# Reading a minibinder interface on a Turicibacter DUF960 protein

The surface covered by this 73-residue minibinder lay on a DUF960 domain-containing protein from Turicibacter. It comprised a largely hydrophobic helical face and two exposed strand edges, whose backbones offered hydrogen bonds to a partner. All structures here were modeled, and every effect on binding is a prediction drawn from them rather than a measurement.

Target sequence: MQRYITSGVNEQISIDIQLFCWYCYEVVKATGKYDYLQVFELKTVGEDTQQIEHRQEVPEYNQVYQLKSINPIEQKIFIIDEGEYATMLLAEEY

Starting binder sequence: QIIIISMVMFYRRYIELAEDAADELSEHALALLEKMESLSDDELDEYVEENYDDVMDFFKDILKNEYGLKVIR

Co-folded model of the target and the binder:
């Protein structure tokens, strides 16, 4: 499967957060119970904590993660699964 | 329920992938790989914080070369 990111993701989302979001998507996809649209809400908590909420609508799934980050950010990103490829993009780019 | 995670587990995953491609790494990337492999989990976490840009560039190269990651508009 080919993976794509937009220039917006490339410029705004650090590689380690991208890796984490790709991992979450792959775990859910491996269950066979996954939506084509995967949502990641990125929020700051305090000075050094990145919160990431991973969710999908059908079937309903939600998991919140917190991890240490030197540059936590506020952003909403999608991974859109189109079968032979998947694309990570900022929600504002959709 | 909130799950607290350490990114070190994910760094180790990609360090292991880089080991499989060590012959293809530049001298700089190979030095980073060897350094990070030598560190404990706590030391690695601190090393990434102190060398963030270099480590992220290293992981970006692994994603491009081993997973075929491409940037599009």
């Amino acid at each position: 499967m080919q993976r794509y990111i937009t220039s917006g993701v490339n410029e705004q989302i650090s590689i380690d957060i991208q890796l984490f979001c790709w991992y979450c998507y792959e775990v859910v996809k491996a269950t066979g119970k996954y939506d084509y649209l995967q949502v990641f809400e990125l929020k700051t908590v305090g000075e050094d904590t990145q919160q990431i909420e991973h969710r999908q609508e059908v079937p309903e799934y939600n998991q919140v993660y917190q991890l240490k980050s030197i540059n936590p950010i506020e952003q909403k990103i999608f991974i859109i699964d189109e079968g032979e490829y998947a694309t990570m993009l900022l929600a504002e780019e959709y | 329920q909130i799950i607290i995670i350490s990114m070190v587990m994910f760094y180790r995953r990609y360090i292991e992938l880089a080991e499989d491609a060590a012959d293809e790494l530049s001298e700089h990337a190979l030095a980073l790989l060897e350094k990070m492999e030598s560190l404990s989990d706590d030391e690695l976490d601190e090393y990434v914080e102190e060398n963030y840009d270099d480590v992220m560039d290293f992981f970006k190269d692994i994603l491009k070369n081993e997973y075929g990651l491409k940037v599009i508009r």

The binder's N-terminal segment ran along target residues Gln63 to Gln66, and its C-terminal strand paired with target Arg3 to Ser7. Its first and third helices covered the face bearing target Ile15, Asp16, Leu19, Phe20 and Tyr23. A script chose the substitutions, and each variant was compared with the parent sequence, meaning the best design up to that point.

## Variant 1

Binder isoleucine 3 was changed to asparagine and leucine 69 to aspartate. Ile3 had rested against target Gln63 and Tyr65, and Leu69 against target Arg3 and Ile5.

The variant ranked about level with the parent sequence and was not kept. Asn3 preserved the backbone pairing and hydrogen-bonded to target Gln63, while Asp69 only grazed target Tyr4. Either both positions tolerated polar side chains, or a gain at one offset a loss at the other.

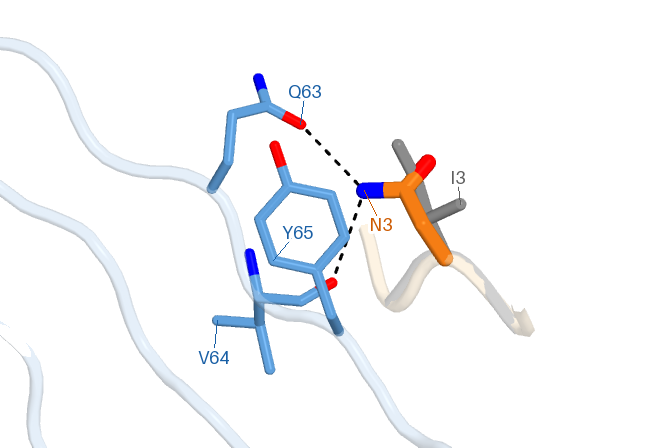
Isoleucine 3 to asparagine, with the old side chain in gray, the new one in orange, and target Gln63, Val64 and Tyr65 in blue. Dashes in these pictures mark polar contacts in a single prediction; only those that persist from model to model count as bonds in the text.

## Variant 2

This variant changed binder tyrosine 14 to methionine and valine 71 to tryptophan. Tyr14 had touched target Leu19 from the first helix, and Val71 had met target Ile5 and Asn10 from the C-terminal strand.

It ranked far worse and was discarded. No reliable bound arrangement emerged, so new contacts could not be read. Tryptophan may have been too bulky for the paired strand, although its effect was not isolated.

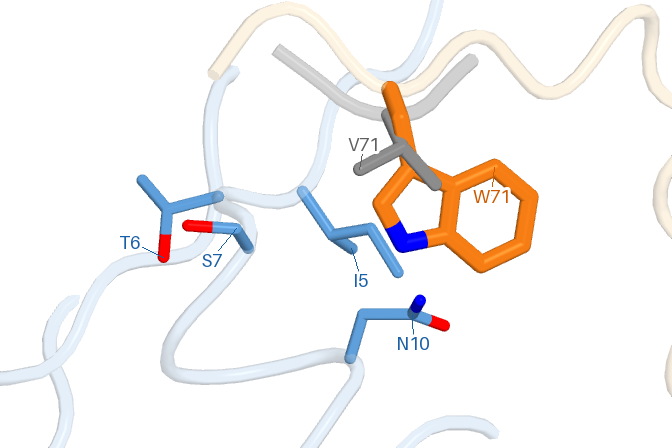
Valine 71 to tryptophan, laid onto the parent's pose beside target Ile5, Thr6, Ser7 and Asn10.

## Variant 3

The binder substitutions were isoleucine 5 to valine, methionine 9 to phenylalanine and valine 71 to isoleucine. Ile5 had contacted target Phe20, Tyr65 and Leu67, Val71 had contacted target Ile5 and Asn10, and Met9 had no consistent partner.

Together they were predicted to strengthen binding, and the variant became the parent sequence. Val5 kept both aromatic neighbors but lost target Leu67, Ile71 met the same residues as before, and Phe9 made no lasting contact. These contacts did not explain the gain.

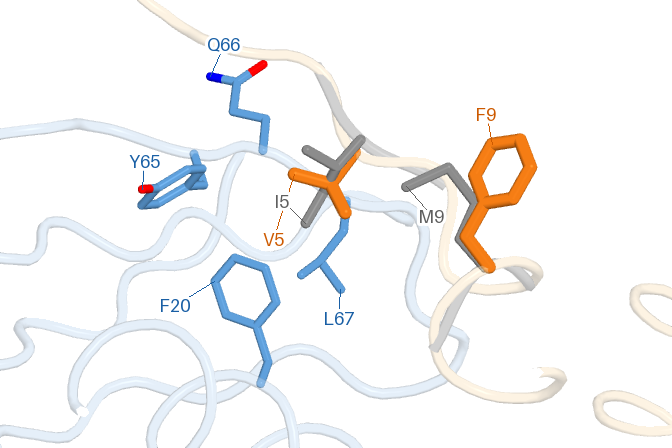
Isoleucine 5 to valine and methionine 9 to phenylalanine, with target Phe20, Tyr65, Gln66 and Leu67.

## Variant 4

In the binder's third helix, lysine 60 was changed to arginine. The lysine had hydrogen-bonded to target Asn10 and leaned on target Ile15.

Predicted binding was essentially unchanged, so lysine stayed. Arg60 kept the Ile15 contact without the hydrogen bond, suggesting that this bond contributed little.

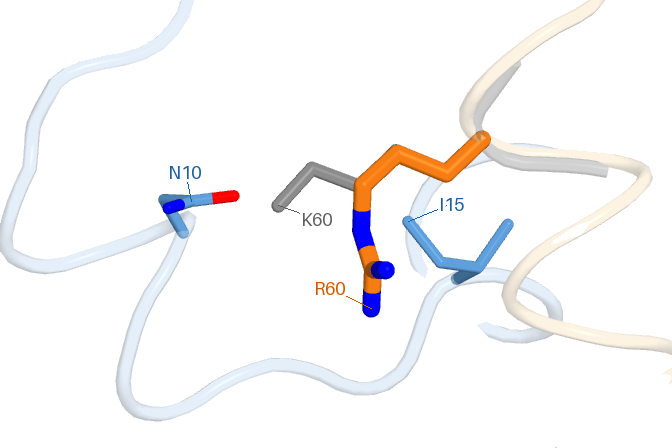
Lysine 60 to arginine near target Asn10 and Ile15.

## Variant 5

Binder valine 5 went to isoleucine, glycine 68 to tyrosine and leucine 69 to tryptophan. Val5 had touched target Phe20 and Tyr65, the Gly68 backbone had bonded to target Gln2, and Leu69 had lain against target Arg3, Tyr4 and Ile5.

The combination ranked far worse and was dropped. The binder could not be placed with confidence. Since isoleucine had already fitted at position 5, the likelier cause was the pair of large rings in the loop before the strand, one replacing a flexible glycine.

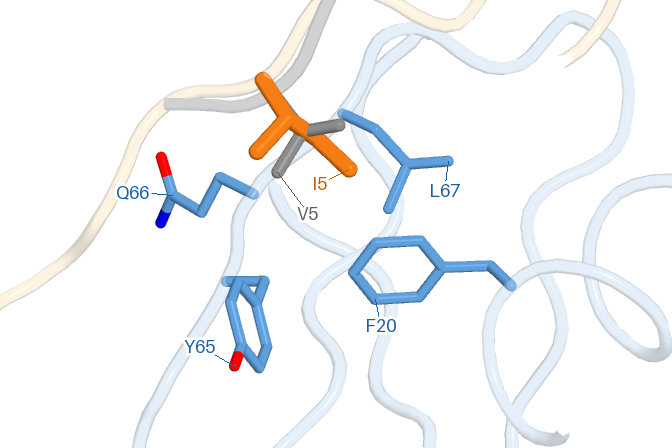
Valine 5 to isoleucine among target Phe20, Tyr65, Gln66 and Leu67.

## Variant 6

Here binder isoleucine 3 was changed to methionine and phenylalanine 59 to valine. Ile3 had contacted target Gln63 and Tyr65, while Phe59 had covered target Leu19.

The pair was predicted to weaken binding and was not retained. Met3 reproduced the old contacts, but Val59 touched target Ile15 instead of Leu19, and nearby contacts rearranged. A short side chain may have filled the space between the helices less well, though methionine could also have contributed.

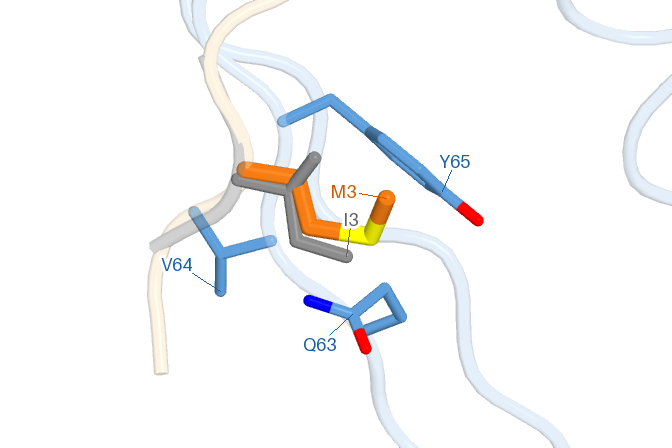
Isoleucine 3 to methionine alongside target Gln63, Val64 and Tyr65.

## Variant 7

A single substitution took binder leucine 63 to glutamate. The leucine, in the third helix, had rested on target Leu19.

The ranking hardly moved, and the parent sequence stood. Glu63 still reached Leu19 and added a salt bridge to target Arg3. The cost of partly burying a charge may have canceled the benefit of pairing it.

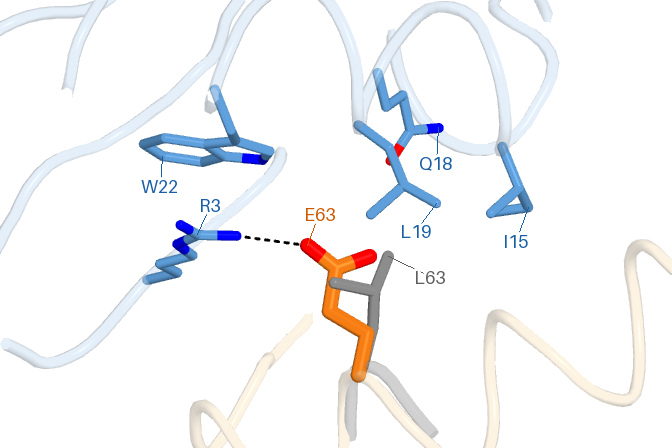
Leucine 63 to glutamate with target Arg3, Ile15, Gln18, Leu19 and Trp22.

## Variant 8

This variant changed binder tyrosine 14 to arginine, phenylalanine 59 to tryptophan and arginine 73 to phenylalanine. Tyr14 and Phe59 had shared target Leu19, and the terminal Arg73 had only brushed target Ser7.

It ranked about the same and was not adopted. Each new side chain kept its predecessor's partner, while contacts elsewhere were both gained and lost. Leu19 apparently accepted different kinds of cover, including the hydrocarbon stem of arginine.

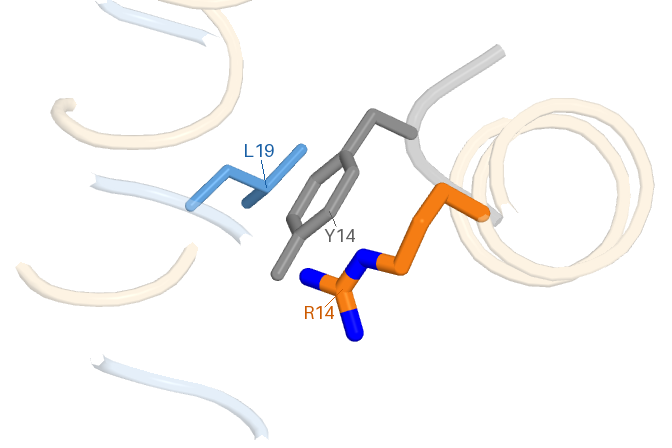
Tyrosine 14 to arginine beside target Leu19.

## Variant 9

Binder aspartate 61 was changed to glutamate and isoleucine 71 to valine. Asp61, in the third helix, had no stable target contact, and Ile71 had touched target Ile5 and Asn10.

This variant ranked better, and both substitutions were carried forward. The restored Val71 also reached target Ser7, while Glu61 stayed off the interface. Valine may have fitted the strand more neatly, or glutamate, which favors helices more than aspartate does, may have steadied the binder.

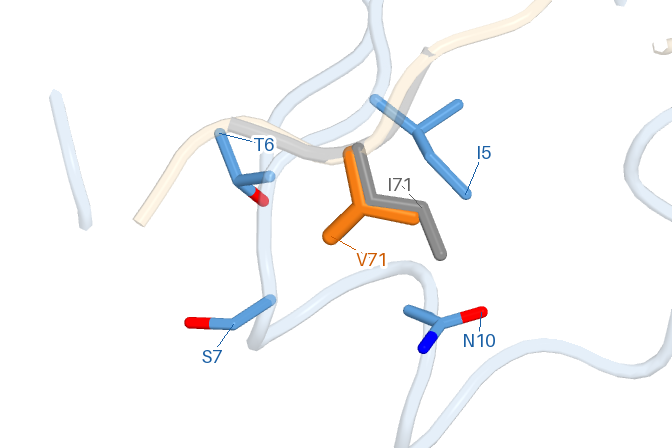
Isoleucine 71 to valine next to target Ile5, Thr6, Ser7 and Asn10.

## Variant 10

The substitutions were aspartate 20 to asparagine in the binder's first helix and leucine 32 to isoleucine in its second. Neither old residue had consistently touched the target.

They were predicted to weaken binding and were left behind. Neither new residue engaged the target, so the interface offered no explanation. An effect on the binder's own fold was possible, since beta-branched isoleucine suits helices less well than leucine.

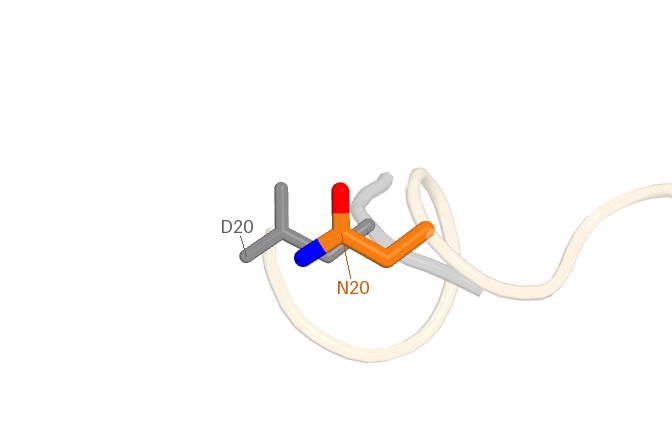
Aspartate 20 to asparagine, with no target residue near enough to be drawn.

## Variant 11

Binder isoleucine 2 went to histidine, valine 5 to phenylalanine and phenylalanine 59 to tryptophan. On the target, Ile2 had touched Val64 and Gln66, the valine Phe20 and Tyr65, and the phenylalanine Leu19.

The result ranked far worse and was rejected, with no dependable model of the complex. Tryptophan at 59 had been tolerated in variant 8, which pointed toward the N-terminal substitutions. A ring at position 5 may have crowded the target's aromatic pair.

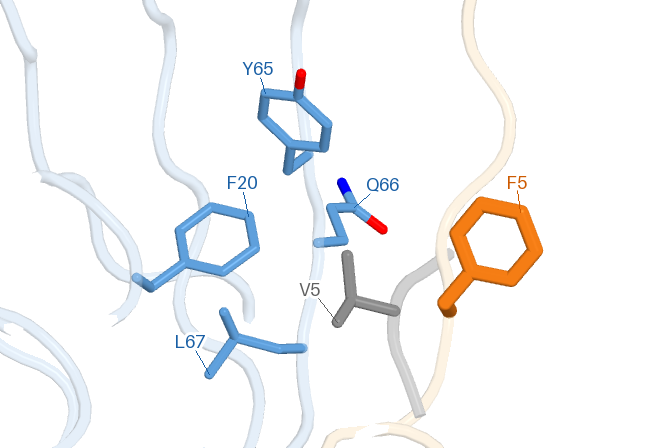
Valine 5 to phenylalanine, laid onto the parent's pose with target Phe20, Tyr65, Gln66 and Leu67.

## Variant 12

This variant took binder glutamine 1 to threonine, leucine 69 to alanine and lysine 70 to arginine. Gln1 had made a backbone hydrogen bond to target Gln63, Leu69 had touched target Arg3 and Ile5, and Lys70 had lain across target Gln2 and Tyr4.

The set was predicted to weaken binding greatly and was not kept. The backbone bonds survived, but Ala69 scarcely reached Arg3, and Arg70 lost Gln2. Thinner packing along the strand may have mattered, although variant 1 had lost the Leu69 contacts without a net penalty.

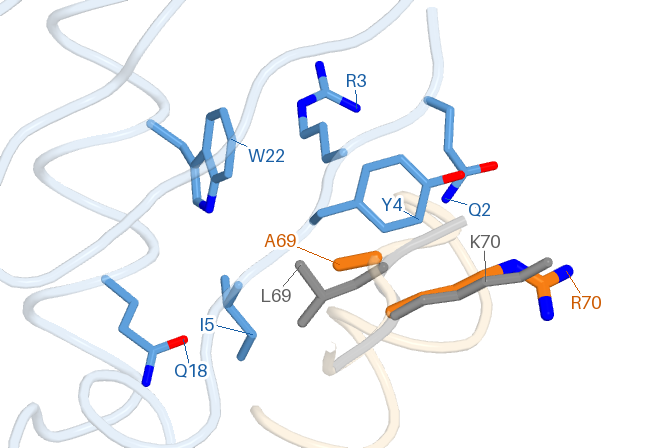
Lysine 70 to arginine and leucine 69 to alanine, with target Gln2 to Ile5, Gln18 and Trp22.

## Variant 13

In the binder's first helix, phenylalanine 10 was changed to leucine. Its ring had sat against target Leu19, Phe20 and Tyr23.

The variant ranked far better and became the parent sequence. Leu10 kept all of those partners. Around it, binder Met7 gained target Phe20, binder Phe9 reached target Tyr23, and binder Tyr14 hydrogen-bonded to target Arg3, although binder Tyr11 lost its bond to target Asp16. The smaller side chain probably let the whole helix settle more snugly.

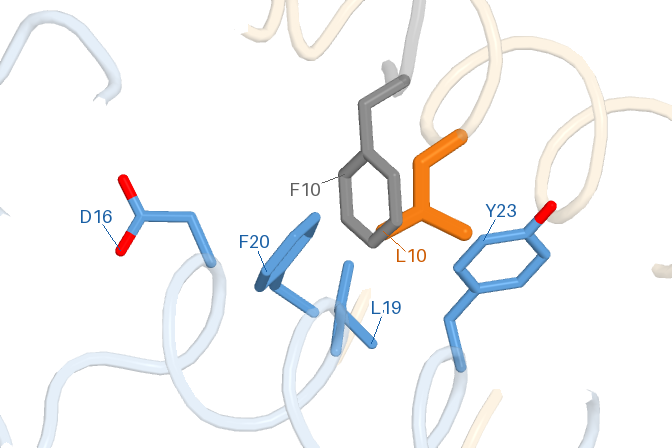
Phenylalanine 10 to leucine facing target Asp16, Leu19, Phe20 and Tyr23.

## Variant 14

Binder tyrosine 52 was changed to aspartate. From the third helix, the tyrosine had both pressed against target Asp16 and hydrogen-bonded to it.

This substitution alone was predicted to weaken binding sharply, so tyrosine remained. Asp52 touched only target Ile70. The likely cost was losing a ring and a hydrogen-bond donor while placing a negative charge near the target's carboxylate.

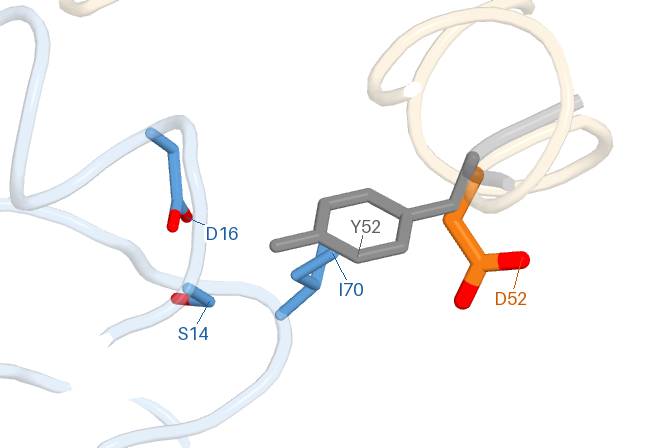
Tyrosine 52 to aspartate near target Ser14, Asp16 and Ile70.

## Variant 15

The binder substitutions were glutamine 1 to methionine, methionine 7 to leucine and lysine 70 to valine. Gln1 had bonded through its backbone to target Gln63, Met7 had touched target Asp16 and Phe20, and Lys70 had rested on target Tyr4.

The variant ranked far worse and was set aside. Those contacts persisted, and Leu7 added target Leu67. However, target Arg3 lost its hydrogen bonds to binder Tyr14 and Tyr67, hinting at a change in seating that could not be traced to one substitution.

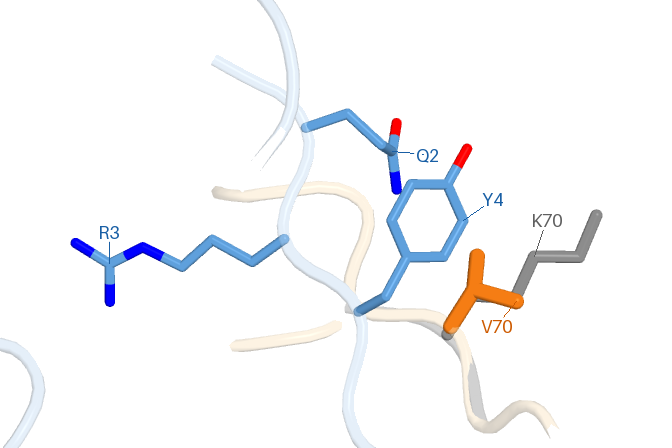
Lysine 70 to valine alongside target Gln2, Arg3 and Tyr4.

## Variant 16

Binder isoleucine 2 went to proline, tyrosine 14 to methionine and leucine 69 to tyrosine. Ile2 had contacted target Val64 and Gln66, Tyr14 target Arg3 and Leu19, and Leu69 target Arg3 and Ile5.

A large weakening of binding was predicted, and the parent sequence was retained. Tyr69 added hydrogen bonds to target Gln18 and Trp22, but Met14 lost the bond to Arg3, and backbone bonds from binder Gln1 and Tyr67 disappeared. The new contacts apparently could not repay those losses.

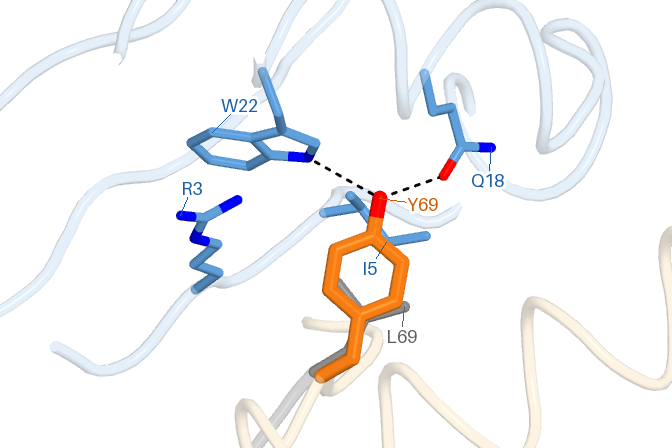
Leucine 69 to tyrosine among target Arg3, Ile5, Gln18 and Trp22.

## Variant 17

This variant changed binder isoleucine 2 to phenylalanine, leucine 10 to glutamine and isoleucine 72 to valine. Ile2 had touched target Val64 and Gln66, Leu10 target Leu19, Phe20 and Tyr23, and Ile72 target Tyr4 and Thr6.

It ranked far worse and was not carried forward. Its placement was too uncertain to describe. A polar amide on the hydrophobic patch was a plausible cause, but both strand-pairing segments had changed too.

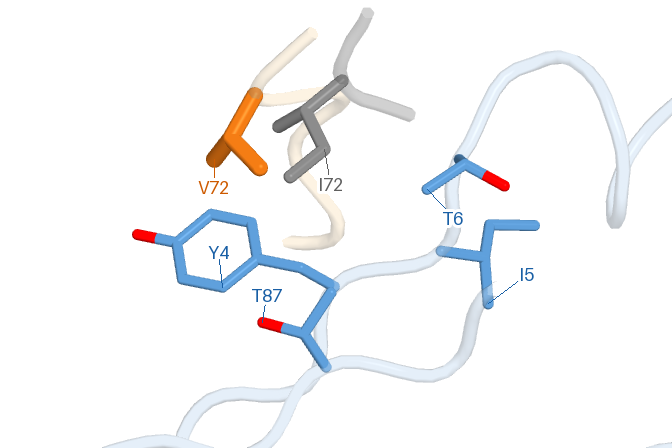
Isoleucine 72 to valine, laid onto the parent's pose beside target Tyr4, Ile5, Thr6 and Thr87.

## Variant 18

Binder isoleucine 4 was changed to proline and tyrosine 52 to arginine. Ile4 had made glancing contact with target Gln66, and Tyr52 had held target Asp16.

The pair was predicted to weaken binding severely and was discarded. The binder shifted, and neither new residue kept a target contact, even though arginine's charge complemented Asp16. Losing the tyrosine probably hurt again, and proline may have distorted the extended N-terminal backbone.

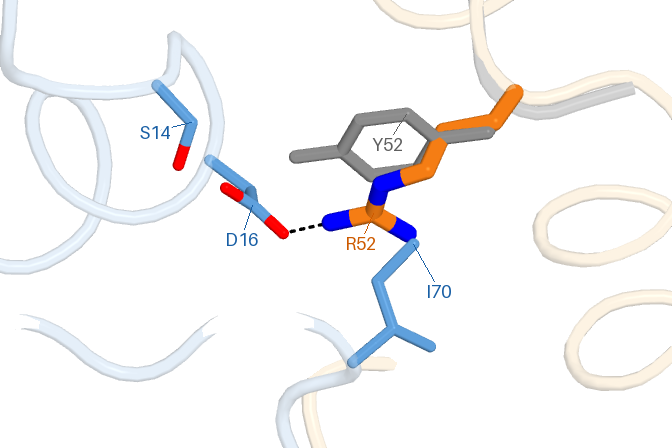
Tyrosine 52 to arginine with target Ser14, Asp16 and Ile70.

## What the predictions favored

The best design was variant 13, which ranked far better than the start and had a confidently predicted interface. It carried isoleucine 5 to valine, methionine 9 to phenylalanine, phenylalanine 10 to leucine and aspartate 61 to glutamate.

Final binder sequence: QIIIVSMVFLYRRYIELAEDAADELSEHALALLEKMESLSDDELDEYVEENYDDVMDFFKEILKNEYGLKVIR

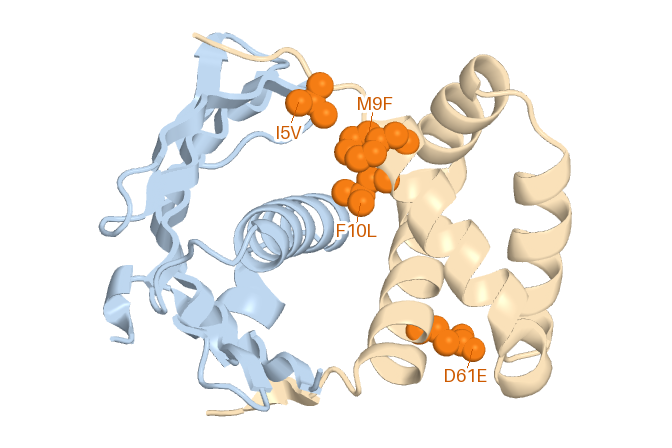
The whole final complex, with the target in pale blue, the binder in pale orange and side chains that differ from the start as orange spheres.

The predictions favored a binder that paired with both target strand edges, through the backbones of binder positions 3, 5, 70 and 72, with compact valines at 5 and 71. On the helical face they preferred leucine to phenylalanine at binder position 10, against target Leu19, Phe20 and Tyr23, and tyrosine at binder position 52, against target Asp16. These two preferences had the clearest support, each from a single substitution. Sizable side chains at binder positions 14, 59 and 63 completed the cover over target Leu19.

The predictions argued against aspartate at binder position 52. Less certainly, because the substitutions came in groups, they disfavored large rings at 5, 68, 69 and 71, a polar residue at 10, a small one at 59, proline in the N-terminal segment, and replacing binder Gln1 and Lys70 together. An added salt bridge or hydrogen bond was no guarantee of stronger predicted binding, and the largest gain came from a smaller hydrophobic side chain that appeared to help its neighbors reach the target.